Engineer: How does a binder grip a helical surface where leucines, a methionine and a phenylalanine lie among charged glutamates and lysines? That is the problem posed by this site on an OmpH family outer membrane protein from Bacteroidota.

The target sequence is: MKPTVVTLFLFFCLSAVSFGQRFGYIDTQVILEKMPEYQEAEKELDRLAMNWQNEIDQMKKQLDSLKENYQAEEILLTPELKKEYLAEIKLKEDELREFQSNTFGYEGLLFLKRQELMKPIQDKLFKAAEKVAKQKKLSIVFDKAGDLVMLYTDPRHNYTDYVLEELGLGDPADTPR

The starting minibinder is: MSKRKITEEEIKKIAEEAKDPLEFRRLLIRFYKEGRITAKELFKYLDENYDLFEEYFEKRYKQ

In silico complex, binder last:
């Protein structure tokens, strides 16, 4: 085998071995904040939270009024009427506590509504990220906003803008001319 | 052990038989927590009856 043929074969083999895995990262928080669907979801969640807090505040106000009225009238009430009044106060206290738990508590309506609104938005984002990953031949795409601590990331491996462009949220620098 | 699912027809009957609209709202939330309706169904029923719940709440608590 001639030395020149061996040399060319070794270079070809080295080229085949240098065949590496490609990685990228995106910042999903940056992407979400630019998505109109996310902006509208956050507004709806804020509106619902305000409405439920307003109901809670009115329930507290009525409960306080019932307690004040009982204190003012107690001396004039029969034992039967005292029992009925205290039962209504207790009922309103239980209703308030249950509603607070059902709305803002663990796995309450606010949490569930956020999950409902965010699911299609996250699906759209992840589908766009998958498309970019396939187009750019990326084996893995990390989320910079995720749980992994990334002490240093090379900006050349940042694919956030490609995902934004896939979503139609790219730089408006593509002006006509 | 999961409880039996509740159909839309059964929900409408429960709405008619509920003591008041706020009791109906509490029952809807309970049915969801018991796994008998889905979150999508829960919010559908809450949205469909929003005006009824708000009107009754104001009557019960705003005075």
């Amino acid at each position: 085998m001639k030395p020149t043929v061996v040399t060319l074969f070794l270079f070809f083999c080295l080229s085949a071995v240098s065949f590496g895995q490609r990685f990228g990262y995106i910042d999903t928080q940056v992407i979400l904040e630019k998505m109109p669907e996310y902006q509208e979801a956050e507004k709806e969640l804020d509106r619902l939270a305000m409405n439920w807090q307003n109901e809670i505040d009115q329930m507290k106000k009525q409960l306080d009024s019932l307690k004040e009225n009982y204190q003012a009238e107690e001396i004039l009430l029969t034992p039967e009427l005292k029992k009925e009044y205290l039962a209504e106060i207790k009922l309103k206290e239980d209703e308030l506590r249950e509603f607070q738990s059902n709305t803002f508590g663990y796995e309450g309506l606010l949490f569930l509504k956020r999950q409902e609104l965010m699911k299609p938005i996250q699906d759209k984002l992840f589908k766009a990220a998958e498309k970019v990953a396939k187009q750019k031949k990326l084996s893995i795409v990390f989320d910079k906003a995720g749980d992994l601590v990334m002490l240093y990331t090379d900006p050349r491996h940042n694919y956030t803008d490609y995902v934004l462009e896939e979503l139609g949220l790219g730089d408006p620098a593509d002006t006509p001319r | 052990m999961s409880k039996r699912k509740i159909t839309e027809e059964e929900i409408k009957k429960i709405a008619e038989e509920a003591k008041d609209p706020l009791e109906f709202r509490r029952l809807l939330i309970r049915f969801y927590k018991e796994g008998r309706i889905t979150a999508k169904e829960l919010f559908k029923y809450l949205d469909e009856n929003y005006d009824l719940f708000e009107e009754y709440f104001e009557k019960r608590y705003k005075q």

Analyst: It has to cover the greasy patches while leaving the charges with partners or water. The starting binder does this mainly with its second and third helices. All structures and outcomes here are computed, and none has been measured.

Engineer: Would p.Tyr61Thr, at the end of the binder's third helix, help or hurt?

Analyst: Hurt, by prediction. Tyr61 rests against target Met59, Gln62 and Lys92 and hydrogen-bonds to Glu95. With threonine, no reliable binding arrangement emerges, perhaps because the short side chain cannot span that surface.

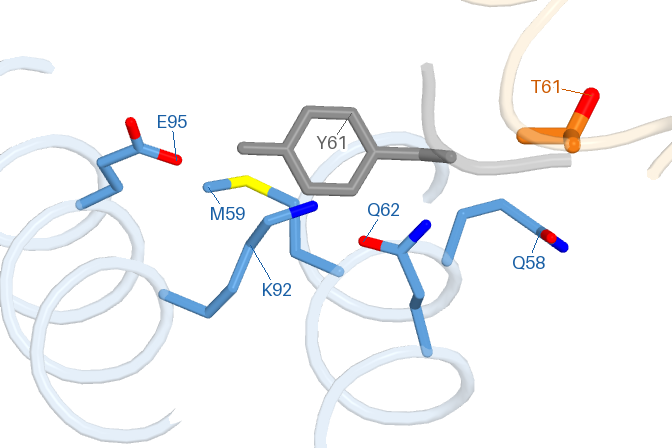
The p.Tyr61Thr swap overlaid on the earlier pose, with the old side chain gray, the new one orange and target residues, including Met59 and Glu95, blue. Here and below, any dashes link polar atoms that lie close in one sampled model; only those that persist from model to model count as bonds in the text.

Engineer: How does p.Arg60Thr/p.Lys62Arg stack up against the starting design?

Analyst: Behind it in predicted binding. Binder Arg60 forms a salt bridge with target Glu95, while Lys62, in the binder's tail, lies against target Gln58. The variant's placement is uncertain. Losing the bridge is a plausible cause, but the swaps cannot be separated.

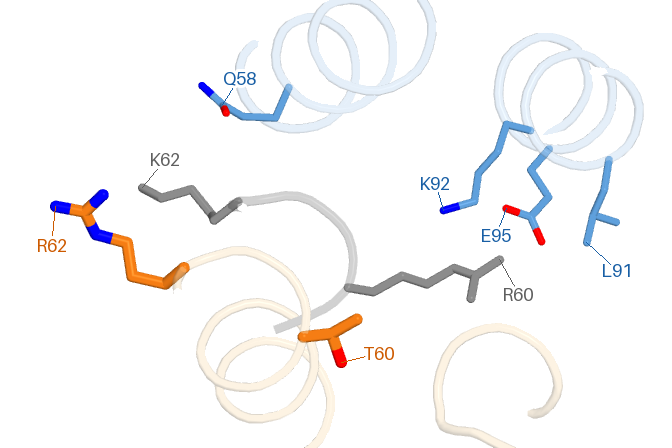
The p.Arg60Thr/p.Lys62Arg swaps overlaid on the earlier pose near target Gln58, Lys92 and Glu95.

Engineer: Is p.Ile6Leu expected to keep, gain or lose binding?

Analyst: Likely to gain it. Neither residue makes a lasting target contact from this binder loop, so the contacts do not explain the result. Leu6 is carried forward in the best design so far.

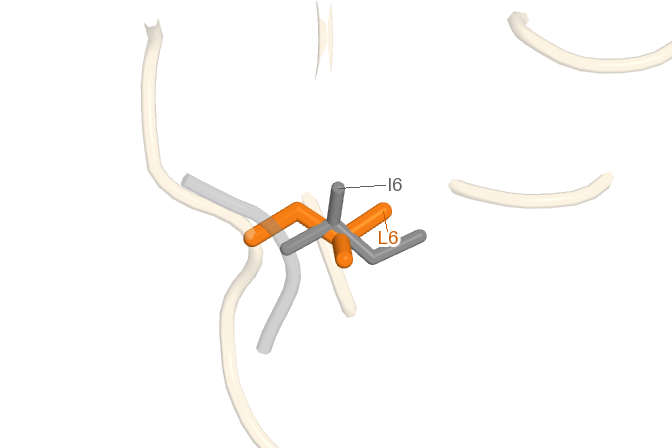
The p.Ile6Leu swap, with no target residue close enough to draw.

Engineer: Would p.Arg25Ala, in the second helix, help or hurt?

Analyst: Hurt badly, the prediction says. Binder Arg25 pairs with target Glu55 and leans on Phe99. Alanine offers neither the charge nor the reach, and the complex becomes uncertain. Either loss could be responsible.

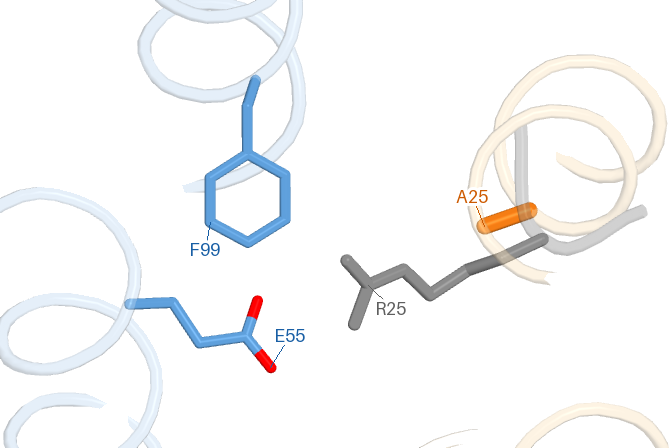
The p.Arg25Ala swap overlaid on the earlier pose beside target Glu55 and Phe99.

Engineer: How does p.Phe57Leu compare with the best design so far?

Analyst: It is predicted to fall behind. From the third helix, Phe57 covers target Glu55, Gln58 and Met59, whereas leucine reaches only Glu55. Binder Tyr61 picks up target Gln58, but that apparently cannot make up for the missing ring.

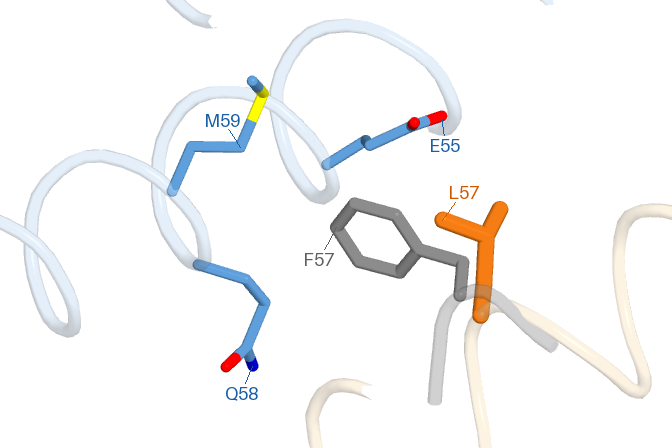
The p.Phe57Leu swap beside target Glu55, Gln58 and Met59.

Engineer: Should p.Tyr32Phe keep, gain or lose binding?

Analyst: It is expected to lose some. Tyr32, in the second helix, sits against target Leu112. Phenylalanine keeps the ring, yet the binder is no longer placed reliably. The hydroxyl shows no hydrogen bond to the target, so the contacts leave this unexplained.

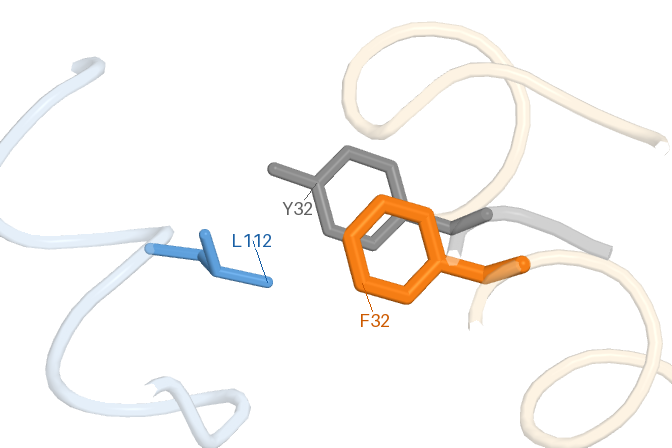
The p.Tyr32Phe swap beside target Leu112.

Engineer: Would p.Phe43Tyr/p.Phe57Met help or hurt the interaction?

Analyst: Hurt greatly, as modelled, with no dependable docking. Phe43, in the third helix, nestles among target Leu109, Leu112, Lys113 and Glu116. An added hydroxyl may be costly to bury there, and methionine at binder position 57 gives up the ring over target Met59. This step cannot divide the blame.

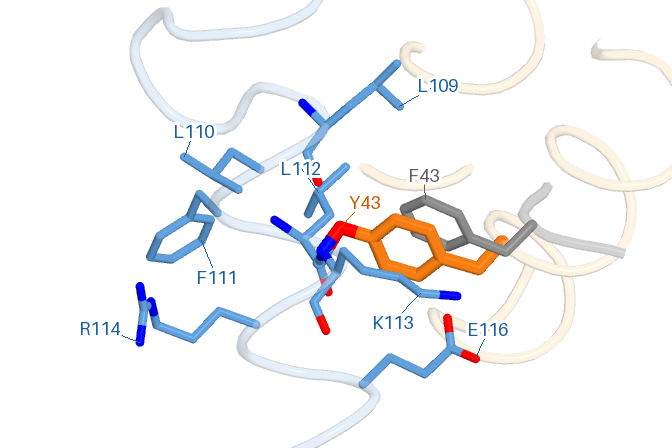
The p.Phe43Tyr swap among target Leu109, Leu112, Lys113 and Glu116.

Engineer: Where does p.Arg25Ala/p.Phe57Tyr stand against the best design so far?

Analyst: Far behind in predicted binding, with no clear placement. Alanine again removes the side chain that meets target Glu55 and Phe99. That swap is very damaging alone, so we learn little about how tyrosine suits the patch at target Gln58 and Met59.

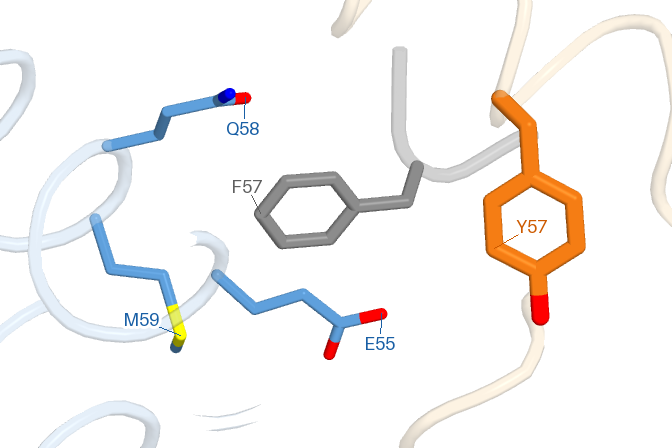
The p.Phe57Tyr swap overlaid on the earlier pose near target Glu55, Gln58 and Met59.

Engineer: Is p.Leu42Ile/p.Arg60Lys likely to keep, gain or lose binding?

Analyst: A loss is predicted. At position 42 in the third helix, both side chains only graze target Leu109. Binder Lys60 keeps the backbone hydrogen bond to target Gln62 and stays near the positive Lys92, but loses the bridge to Glu95. That suggests repulsion left uncompensated, though isoleucine could also contribute.

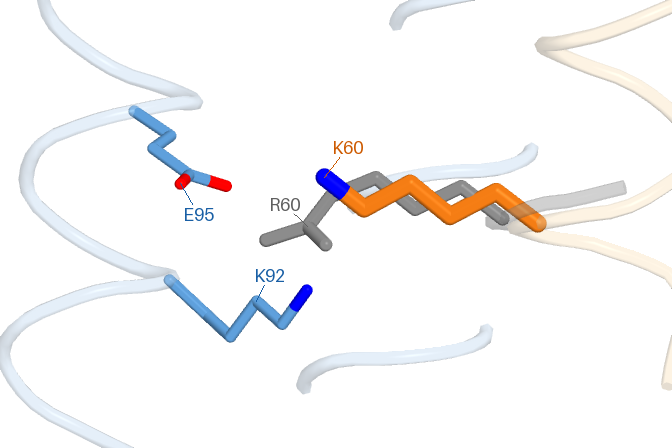
The p.Arg60Lys swap beside target Lys92 and Glu95.

Engineer: Does p.Arg60Leu/p.Gln63Arg help or hurt?

Analyst: It hurts predicted binding and leaves the arrangement in doubt. Leucine cannot form a salt bridge with target Glu95, and the tail swap replaces a glutamine that hydrogen-bonds to target Ser65. Either polar contact may matter.

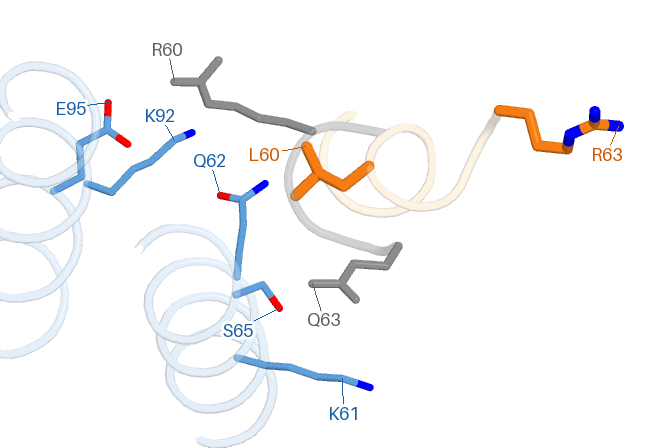
The p.Arg60Leu/p.Gln63Arg swaps overlaid on the earlier pose near target Ser65, Lys92 and Glu95.

Engineer: How does p.Pro21Gly/p.Tyr61Trp stack up?

Analyst: Far ahead in predicted binding, and both swaps join Leu6. Binder Trp61 keeps tyrosine's contacts with target Met59 and Gln62 and its hydrogen bond to Glu95, while also pressing against Leu63, Lys92 and Glu95. Binder Arg60 gains a bridge to target Glu88, plus packing and a backbone hydrogen bond with Lys92.

The larger ring, which can still donate a hydrogen bond, plausibly fills this patch better. Position 21 has no persistent target contact before or after, but glycine could alter the second helix, so the credit belongs to the pair.

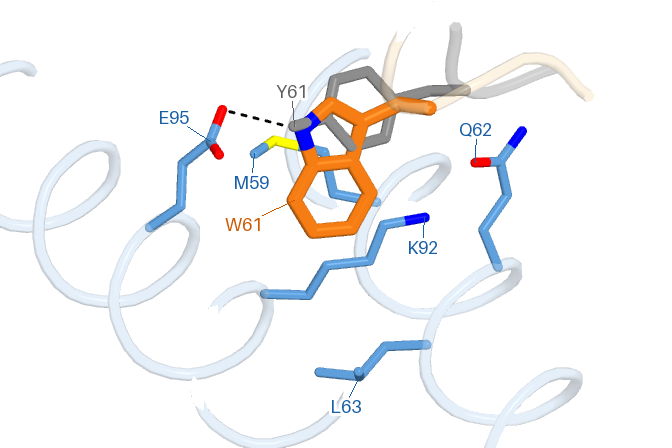
The p.Tyr61Trp swap among target Met59, Gln62, Leu63, Lys92 and Glu95.

Engineer: On that design, should p.Arg60Gln keep, gain or lose binding?

Analyst: It is expected to lose a great deal. Binder Arg60 now bridges target Glu88 and Glu95. Neutral glutamine cannot replace that charge pairing, which may be why no convincing complex emerges.

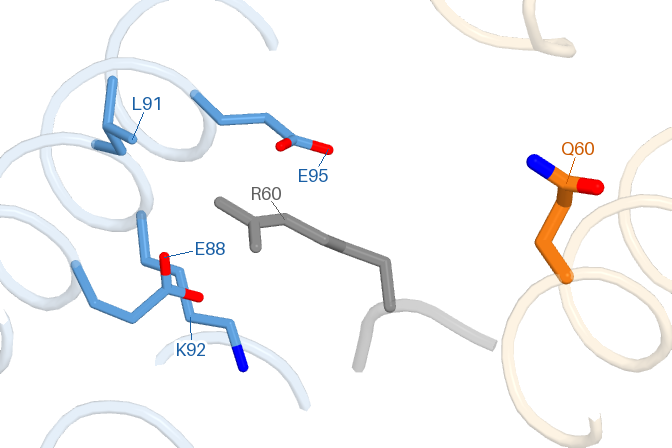
The p.Arg60Gln swap overlaid on the earlier pose near target Glu88, Lys92 and Glu95.

Engineer: Would p.Lys40Arg, in the third helix, help or hurt?

Analyst: Hurt severely, by prediction. Binder Lys40 only brushes target Glu116, and arginine preserves the charge, yet the binder's position becomes uncertain. The contacts offer no explanation.

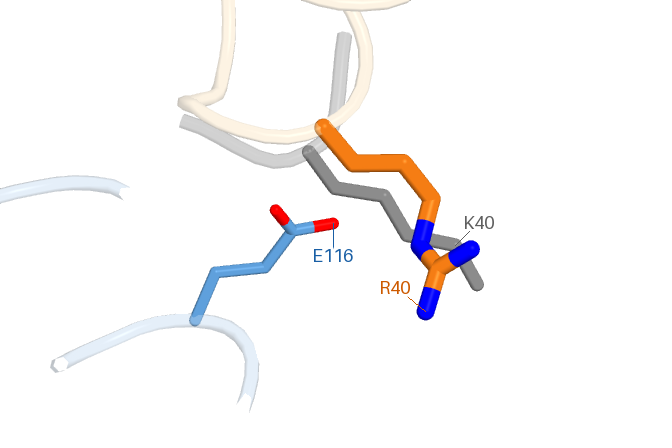
The p.Lys40Arg swap overlaid on the earlier pose beside target Glu116.

Engineer: How does p.Phe43Glu compare with the best design so far?

Analyst: Far behind, as computed. Binder Phe43 lies against target Leu109, Leu112 and Lys113, and with glutamate there is no trustworthy fit. Trading a ring for a charge beside those leucines probably costs more than the nearby lysine could repay.

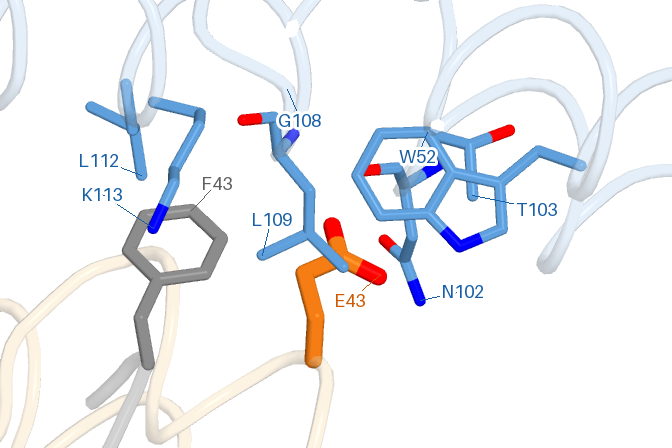
The p.Phe43Glu swap overlaid on the earlier pose near target Leu109, Leu112 and Lys113.

Engineer: Is p.Arg25Met expected to keep, gain or lose binding?

Analyst: Expected to gain a great deal, so it is carried forward. In the design entering this step, Arg25 touches target Phe99 but no longer bridges Glu55. Methionine keeps Phe99 and adds target Asn102 and Leu109. Binder Leu22 also settles against target Glu98 and Phe99, and binder Tyr50 hydrogen-bonds to target Trp52, although binder Trp61 loses its packing with target Glu95.

Given alanine's earlier result, this position seems to need a long side chain for packing more than it needs a charge.

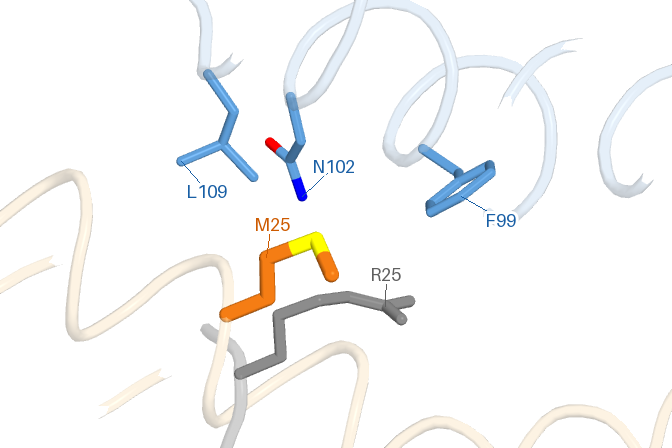
The p.Arg25Met swap beside target Phe99, Asn102 and Leu109.

Engineer: Would p.Arg60Lys alone now help or hurt?

Analyst: Neither, really, in the prediction, so arginine stays. Lysine keeps the bridge to target Glu95 and the backbone hydrogen bond to Lys92, while giving up the Glu88 bridge and the packing against Lys92. The earlier lysine variant lacks the Glu95 bridge and falls behind, which suggests that this pairing matters most, though the designs differ elsewhere too.

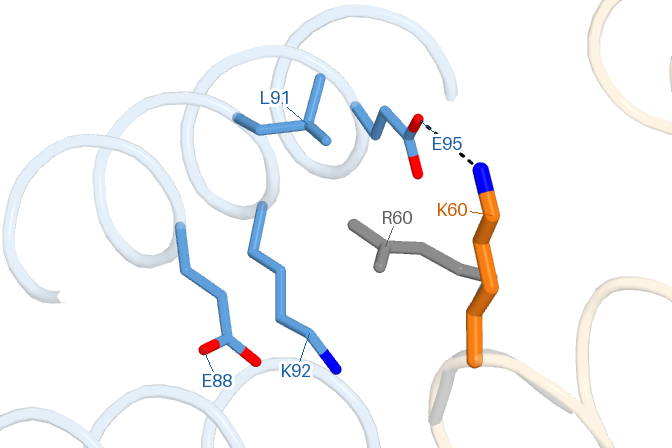
The p.Arg60Lys swap near target Glu88, Lys92 and Glu95.

Engineer: Where does p.Leu42Phe/p.Arg60His stand?

Analyst: Far behind in predicted binding, with its placement unresolved. Binder Leu42 now rests on target Leu109, where phenylalanine may be too bulky. Histidine is shorter than arginine and mostly neutral, so it probably pairs poorly with target Glu88 and Glu95. Either swap could account for the drop.

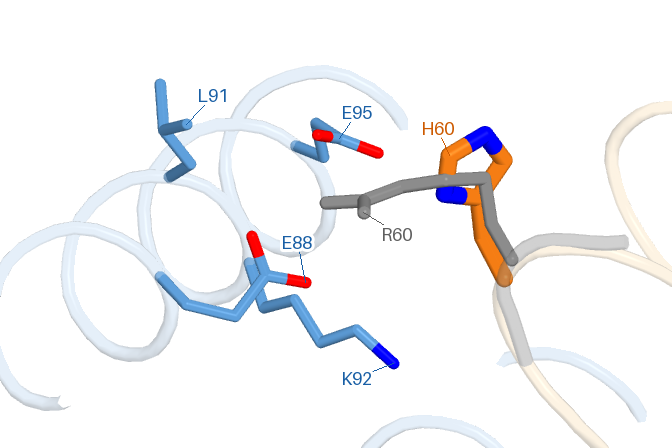
The p.Arg60His swap overlaid on the earlier pose near target Glu88, Lys92 and Glu95.

Engineer: Which design comes out best overall?

Analyst: The one carrying p.Ile6Leu/p.Pro21Gly/p.Arg25Met/p.Tyr61Trp. It is predicted to bind far better than the start, and its interface is modelled with confidence.

Its sequence is: MSKRKLTEEEIKKIAEEAKDGLEFMRLLIRFYKEGRITAKELFKYLDENYDLFEEYFEKRWKQ

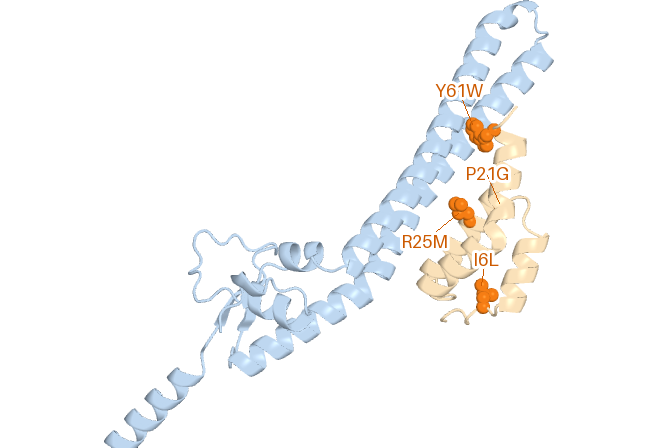
The whole final complex, with the target pale blue, the binder pale orange and side chains that differ from the start as orange spheres.

Engineer: What does this target want from a binder?

Analyst: The predictions favor nonpolar cover over target Phe99, Leu109 and Leu112. Binder Met25 and Phe43 are the clearest examples, supported by Leu22, Ile29, Tyr32, Leu42, Leu46 and Phe53. Around target Met59 they favor broad aromatic rings, namely binder Phe57 and Trp61, the latter assessed together with Gly21. At binder position 60 they favor a long positive side chain that reaches target Glu95, meaning arginine, or lysine where it keeps that bridge.

They argue against shrinking binder positions 25, 57 or 61, putting a negative charge at 43, or removing the positive charge at 60. They also favor keeping binder Leu6, Lys40 and the hydroxyl of Tyr32, for reasons the contacts do not reveal, so even a conservative swap should not be assumed harmless.